Researcher: The target is a C-type lectin domain-containing protein from Mytilus, or possibly one domain of it.

Target sequence: MHRQLYVPPSCADCYSYATSTYRIIEDTVDWKTARNSCYNFGGKLVELETKEENEFIKDTLTYRNADATYYLGGYMFNANDGIRWITTPSQAMTFTDWAAGEPNNPITELCLGSYGPFKYQWIDLPCNWLKSYICEFQE

Starting nanobody, numbered sequentially along the chain: QVQLVESGGGLVQAGGSLRLSCAASGFTDNNYYGAWYRQAPGKEREWVAAIGPSGSSTKYADSVKGRFTISRDNAKNTVYLQMNSLKPEDTAVYYCYVDGPYTYWGQGTQVTVSA

Here is the predicted structure of the unmutated complex.
């Protein structure tokens, strides 16, 4: 059974790589709202599972010269496991792009972000902060 | 209400040093990322350096690495940029940037490096 491909309406802030389309959303919301927004569009918060996918996103954000923090689809379900992708919470991440000295936030409800001043490498941040975000749509 | 006040800019001769300060008020804790950006006339704004909440995560633009040091004093809610071995190319308005619950920019402080 093939999943029906969802393609969003015309999108000036959308970028495609391999079999995925990514939408960069500059509006700032908390992580849960960002997650729900991506689901409502028919996608998910972006999950960067390979170096190649991650580099594409970093190049895209650099091209936009955005200098912002973008929520990704990572969440700390419990402190002992660290941040995991929300679609595979039982699996530790195999690829990561933590900025030097990250993760380092001591609180227990943390989310994953791509941080512009660290050249879009990853940071852990409180999930109630208001940030931009990236949705991913699988073709 | 969060406010960022930059200070420490001024005129300095090449090879000299300046220390910029960004005093952040209105935060309830120190859990925010700090950064410095600069903008020379007619140029796009350029990232210079960034520092994480604990002060242990730092990153520098290649053009300033080895000459500039970002630091923070969490007791004073202040982020610093120590600028050594200044060059005329460092002339710009320097802006403090703070990324916490919201994103904040300072008003900027002028740094002018004469030959």
């Amino acid at each position: 059974m093939h999943r029906q491909l969802y393609v969003p309406p015309s999108c000036a802030d959308c970028y495609s790589y391999a079999t995925s389309t990514y939408r960069i959303i500059e509006d700032t919301v908390d992580w849960k709202t960002a997650r729900n927004s991506c689901y409502n569009f028919g996608g998910k918060l972006v999950e960067l599972e390979t170096k190649e996918e991650n580099e594409f996103i970093k190049d895209t954000l650099t091209y936009r010269n955005a200098d912002a923090t973008y929520y990704l689809g990572g969440y700390m379900f419990n402190a002992n496991d660290g941040i995991r992708w929300i679609t595979t919470p039982s699996q530790a991440m195999t690829f990561t792009d933590w900025a030097a000295g990250e993760p380092n936030n001591p609180i227990t409800e943390l989310c994953l972000g791509s941080y512009g001043p660290f050249k879009y490498q990853w940071i852990d941040l409180p999930c109630n902060w208001l940030k931009s975000y990236i949705c991913e749509f699988q073709e | 209400q969060v406010q960022l006040v930059e200070s420490g800019g001024g005129l300095v001769q090449a090879g000299g040093s300046l220390r910029l300060s960004c005093a952040a008020s209105g935060f309830t804790d120190n859990n925010y990322y700090g950064a410095w950006y600069r903008q020379a006339p007619g140029k796009e704004r350029e990232w210079v350096a960034a520092i994480g909440p604990s002060g242990s995560s730092t990153k520098y633009a290649d053009s300033v690495k080895g000459r500039f040091t970002i630091s923070r004093d969490n007791a004073k809610n202040t982020v610093y940029l120590q600028m050594n071995s200044l060059k005329p190319e460092d002339t710009a308005v320097y802006y403090c940037y703070v990324d916490g619950p919201y994103t904040y920019w300072g008003q900027g402080t002028q740094v002018t490096v004469s030959a």

Modeller: All structures and binding changes here are computed rather than measured, and reflect how a structure prediction model rates each variant's interface.

Researcher: Tell me what mutating the binder's asparagine 31 to aspartate does to predicted affinity.

Modeller: It lowers it. In the starting design, Asn31 in CDR1 hydrogen bonds to the target's Asn105 and rests against its Trp129. The variant cannot be placed reliably, so its contacts are unknown. Aspartate has nearly the same shape but is charged and cannot donate a hydrogen bond, which suggests that the neutral amide matters.

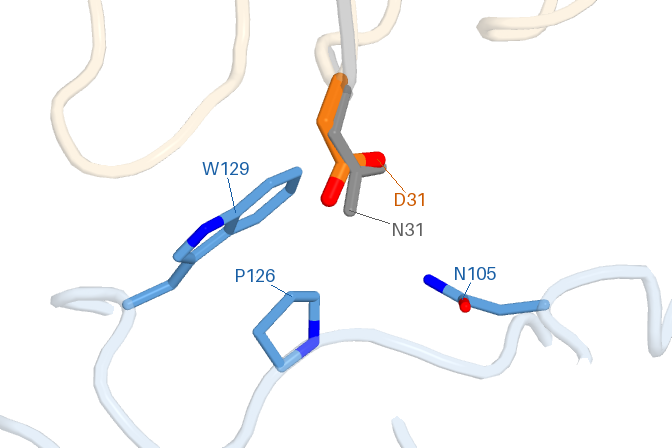
Asparagine 31 to aspartate near the target's Asn105, Pro126 and Trp129, with the old side chain gray, the new one orange and target residues blue. Dashes in these pictures mark polar contacts in a single prediction; a bond that most other predictions lack is treated as absent in the text.

Researcher: I'm deciding whether to order a variant with both asparagine 31 to aspartate and glycine 100 to alanine. Is it expected to bind better or worse than the starting design?

Modeller: Worse; predicted binding drops, again with no dependable pose. Gly100 in CDR3 normally makes a backbone hydrogen bond to the target's Lys131. Aspartate 31 is already unfavorable alone, so all we learn about the alanine is that it doesn't rescue it.

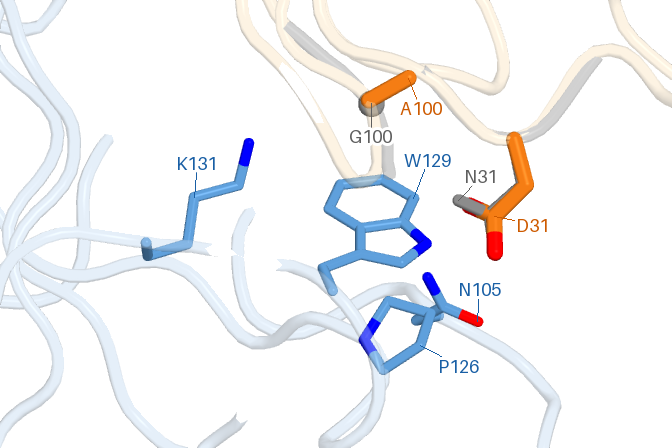
Asparagine 31 to aspartate and glycine 100 to alanine, laid onto the earlier pose, with the target's Asn105, Pro126, Trp129 and Lys131.

Researcher: True or false: the glycine 52 to tyrosine variant is predicted to bind less tightly than the starting design.

Modeller: True. Gly52 in CDR2 only grazes the target's Phe118, and with tyrosine there the model is unsure how the proteins meet. A large ring may simply not fit where glycine lets the target come close.

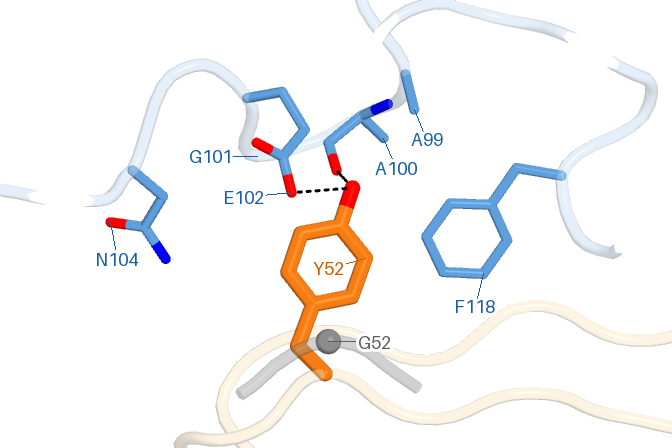
Glycine 52 to tyrosine, with the target's Ala99 to Glu102, Asn104 and Phe118.

Researcher: Does tyrosine 32 to phenylalanine weaken modelled binding?

Modeller: No, it looks about the same. Either ring at this CDR1 position just brushes the target's Trp129, so the hydroxyl seems to contribute little. The starting design remains the best design so far.

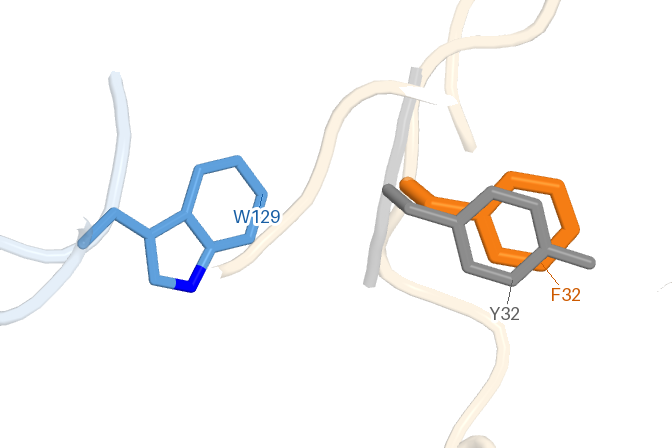
Tyrosine 32 to phenylalanine beside the target's Trp129.

Researcher: Is predicted binding preserved with tyrosine 33 to threonine plus glycine 100 to tyrosine?

Modeller: No, it's reduced, and the pose becomes uncertain. Tyr33 in CDR1 hydrogen bonds to the target's Glu102 and nestles among its Tyr115, Phe118, Ile123 and Trp129. Threonine is probably too short to fill that space, while a ring at 100 could disturb the backbone bond to the target's Lys131. This step can't separate the two effects.

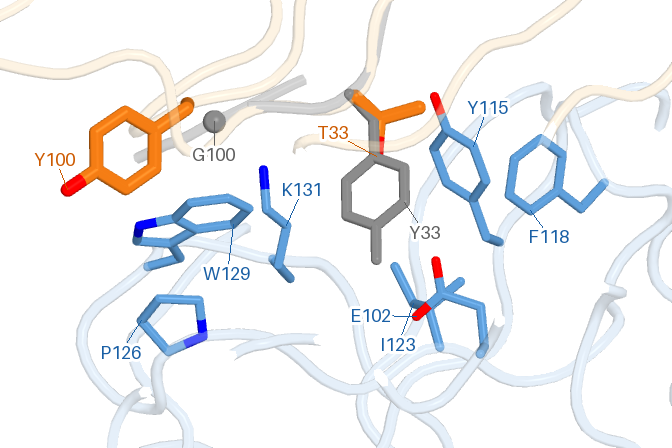
Tyrosine 33 to threonine and glycine 100 to tyrosine, laid onto the earlier pose, with target residues including Glu102, Tyr115, Phe118 and Lys131.

Researcher: What does proline 53 to arginine do to computed affinity?

Modeller: It raises it greatly. Pro53 in CDR2 has no lasting contact with the target. Arginine reaches a target loop, hydrogen bonding to the backbone of Asn104 and lying along Asn104 and Asn105. A long hydrogen bond donor seems well suited to that polar surface.

Other contacts shift too. The binder's Lys59 gains a hydrogen bond to the target's Gln121 but leaves Lys119, and the binder's Tyr97 meets Tyr115. Its Ser57 loses contact with the target's Glu102 and Phe118. This becomes the best design so far, and Arg53 is carried forward.

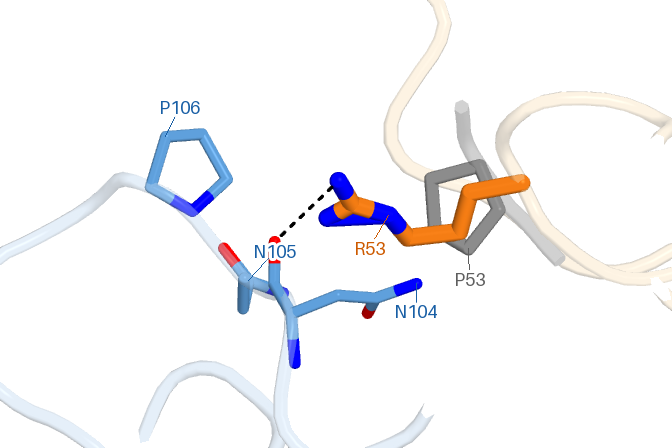
Proline 53 to arginine, with the target's Asn104, Asn105 and Pro106.

Researcher: Suppose I order arginine 53 to valine together with serine 57 to isoleucine. Should I expect better or worse binding than the best design so far?

Modeller: Much worse, by the prediction. Val53 keeps no steady hold on the target, so the link to the asparagine loop is gone. Also in CDR2, Ile57 trades serine's hydrogen bond to the backbone of the target's Ala100 for nonpolar contact with Ala100 and Gly101. Both mutations remove polar bonds, and either could contribute.

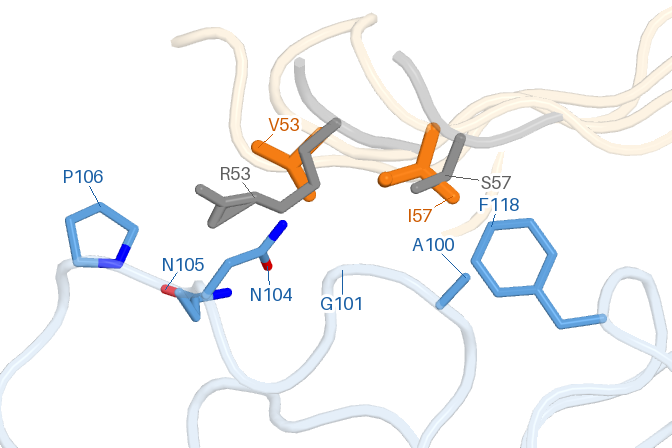
Arginine 53 to valine and serine 57 to isoleucine, with target residues including Ala100, Gly101, Asn104 and Asn105.

Researcher: True or false: arginine 53 to tryptophan gives looser predicted binding than the best design so far.

Modeller: True, by a wide margin. Tryptophan lies against the target's Asn105 and Pro106 but lacks arginine's bond to the Asn104 backbone. The binder's Tyr97 also loses the target's Tyr115, while its Ser57 regains Phe118. Bulk alone appears insufficient at 53; arginine's reach and hydrogen bonding are the likelier advantage.

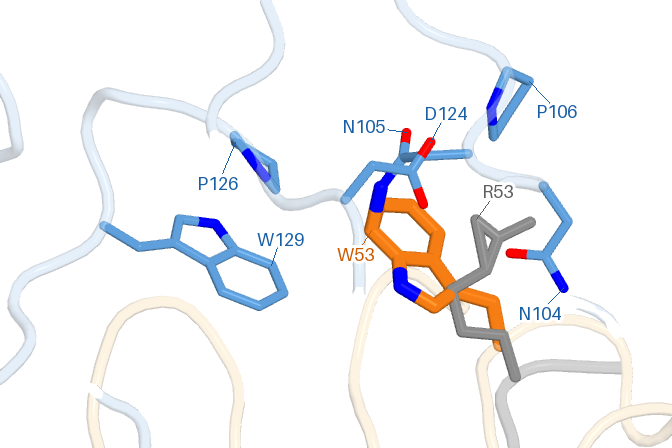
Arginine 53 to tryptophan, with target residues including Asn104, Asn105 and Pro106.

Researcher: Does tyrosine 33 to valine weaken binding in the model?

Modeller: Yes, severely, and no reliable pose emerges. Valine can neither bond to the target's Glu102 as tyrosine does nor, presumably, span Tyr115, Phe118 and Ile123. With this mutation made alone, Tyr33 looks like an anchor.

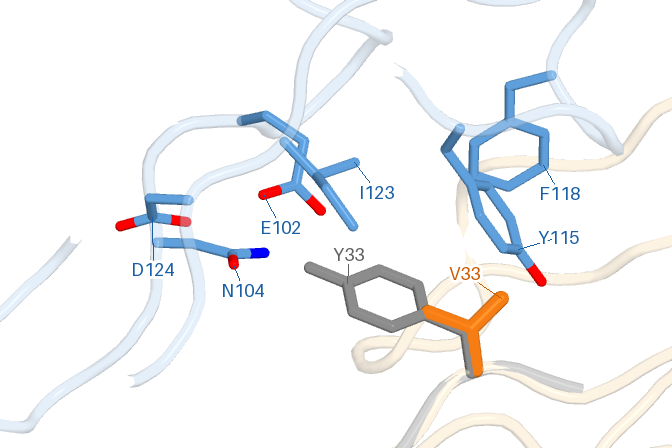
Tyrosine 33 to valine, with target residues including Glu102, Tyr115, Phe118 and Ile123.

Researcher: Is computed binding preserved with tyrosine 32 to serine and tyrosine 97 to tryptophan?

Modeller: No, it's sharply reduced. Trp97 in CDR3 keeps tyrosine's contacts with the target's Tyr115 and Pro117 but loses its hydrogen bond to the Asp67 backbone. Ser32 still only skims the target's Trp129, and the binder's Ser57 picks up Phe118. The lost bond is a plausible cause, but removing the ring at 32 might also unsettle CDR1.

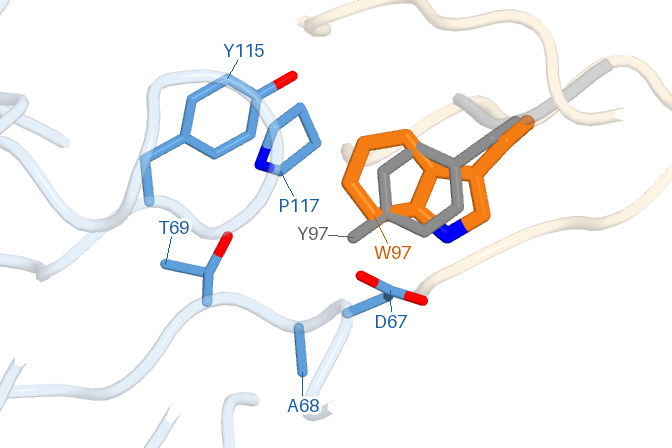
Tyrosine 97 to tryptophan, with the target's Asp67, Ala68, Thr69, Tyr115 and Pro117.

Researcher: Tell me the predicted effect of asparagine 31 to valine on affinity.

Modeller: It falls steeply, and the model cannot settle on a pose. Valine might suit the target's Trp129, but its side chain can't hydrogen bond to Asn105. Since both a charged and a nonpolar replacement fare poorly, I infer that this spot prefers a neutral polar group.

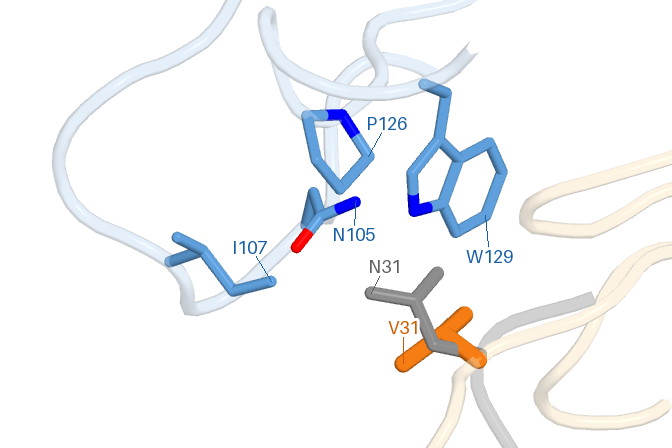
Asparagine 31 to valine, with the target's Asn105, Ile107, Pro126 and Trp129.

Researcher: I'm weighing an order for tyrosine 33 to phenylalanine. Is it predicted to bind better or worse than the best design so far?

Modeller: Worse, though the drop is smaller than with valine. The ring still touches the target's Glu102, Tyr115, Phe118 and Ile123, but the hydrogen bond to Glu102 goes with the hydroxyl. The binder's Arg53 also loses its close packing with Asn104. Both ring and hydroxyl appear to count here.

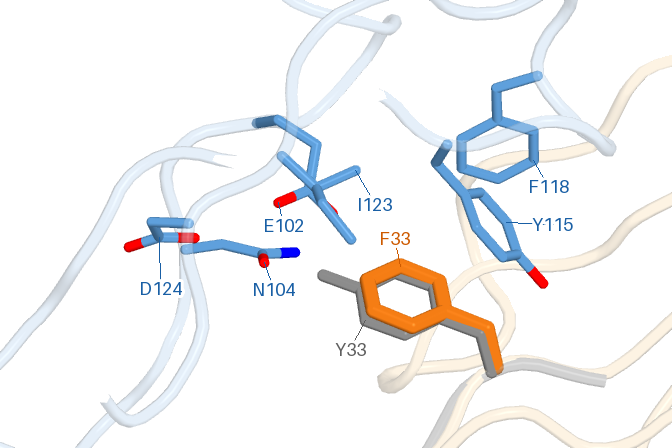
Tyrosine 33 to phenylalanine, with target residues including Glu102, Tyr115, Phe118 and Ile123.

Researcher: True or false: with aspartate 99 to alanine, modelled binding is less tight than in the best design so far.

Modeller: True, far less tight, and the placement is unreliable. Asp99 in CDR3 hydrogen bonds to the target's Thr69, sits against Tyr115 and forms a salt bridge with Lys131. Alanine gives up both charge and size, so this step doesn't say which matters.

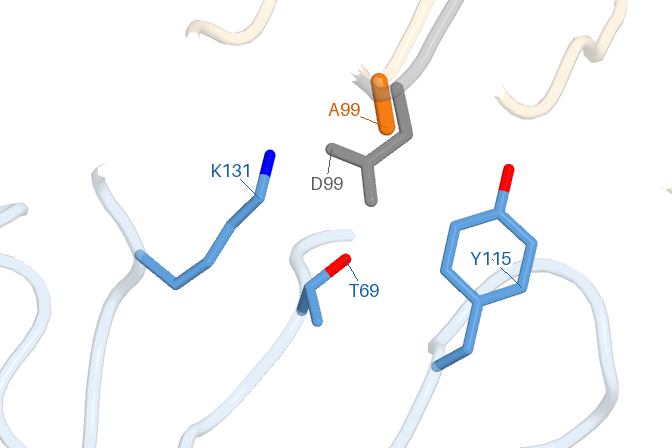
Aspartate 99 to alanine, with the target's Thr69, Tyr115 and Lys131.

Researcher: Do lysine 59 to leucine and proline 101 to arginine together weaken predicted binding?

Modeller: No, they strengthen it. Leu59 in CDR2 gives up lysine's hydrogen bond to the target's Gln121, stays against Phe118 and adds contact with Lys119. Arg101 in CDR3 keeps proline's contact with the target's Trp129 and the backbone pairing with Leu130, and adds a hydrogen bond to the Asn128 backbone.

Leucine may suit the aromatic neighbor, and arginine offers donors to a backbone carbonyl, but neither is tested alone. Both are carried forward in the new best design so far.

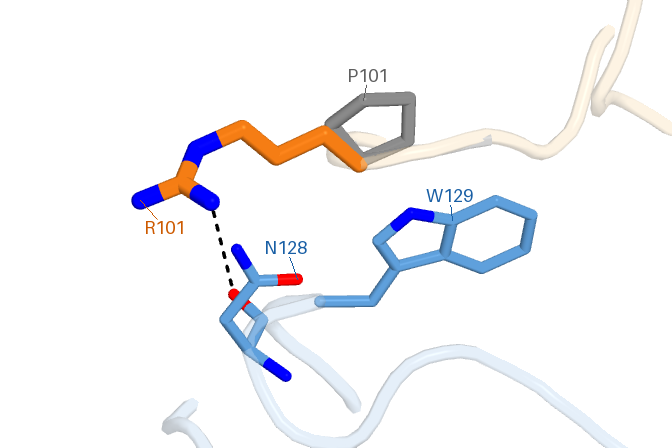
Proline 101 to arginine, with the target's Asn128 and Trp129.

Researcher: Is predicted binding preserved in the aspartate 99 to methionine variant?

Modeller: Preserved and improved, so methionine is kept. The hydrogen bond to the target's Thr69 and the salt bridge to Lys131 disappear, but Met99 fits against Tyr115, Trp129 and Lys131. The binder's Arg101 also gains a backbone hydrogen bond to Lys131. Charge is apparently dispensable, at least in this background. Taken with alanine, this suggests the site needs a side chain big enough to engage it, and flexible methionine suits the aromatic surroundings.

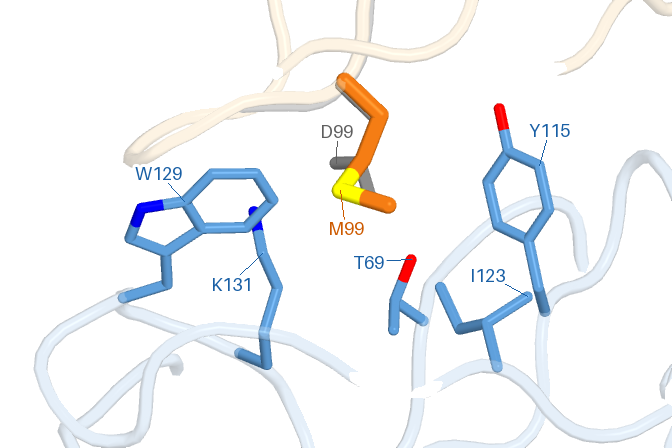
Aspartate 99 to methionine, with the target's Thr69, Tyr115, Ile123, Trp129 and Lys131.

Researcher: Which design is best overall?

Modeller: The one combining Arg53, Leu59, Met99 and Arg101. It is predicted to bind far better than the start, with a confidently modelled interface.

Final sequence: QVQLVESGGGLVQAGGSLRLSCAASGFTDNNYYGAWYRQAPGKEREWVAAIGRSGSSTLYADSVKGRFTISRDNAKNTVYLQMNSLKPEDTAVYYCYVMGRYTYWGQGTQVTVSA

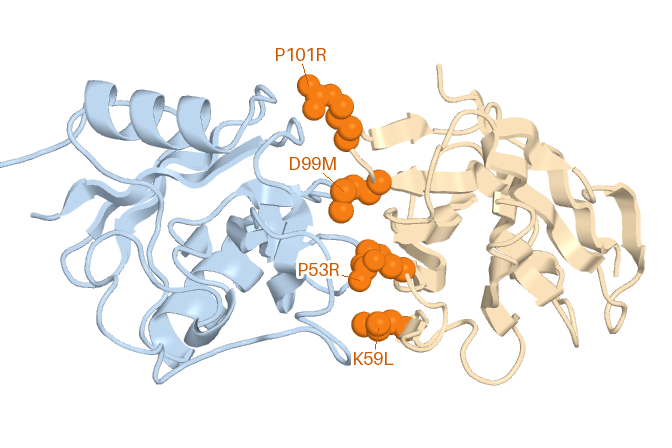
The final complex, with the target pale blue, the binder pale orange and the side chains that differ from the start as orange spheres.

Researcher: What does this target want from a binder?

Modeller: The predictions favor covering its aromatic patch of Tyr115, Phe118 and Trp129, with hydrogen bonds to the surrounding loops. On the binder, that means tyrosine at 33 for both ring and hydroxyl, a neutral amide at 31, arginine at 53 to reach the target's Asn104, and a long hydrophobic side chain at 99.

Leu59 and Arg101 are favored as a pair. Ser57 and Tyr97 bond to the target's backbone and seem worth keeping, though each is only changed alongside another mutation. The binder's framework contributes too, with Trp47 against the target's Pro117 and Arg45 forming a salt bridge with Asp67.

The predictions argue against small side chains at 33 or 99, aspartate or valine at 31, a bulky ring at 52, and trading the hydrogen bond at 53 for hydrophobic bulk.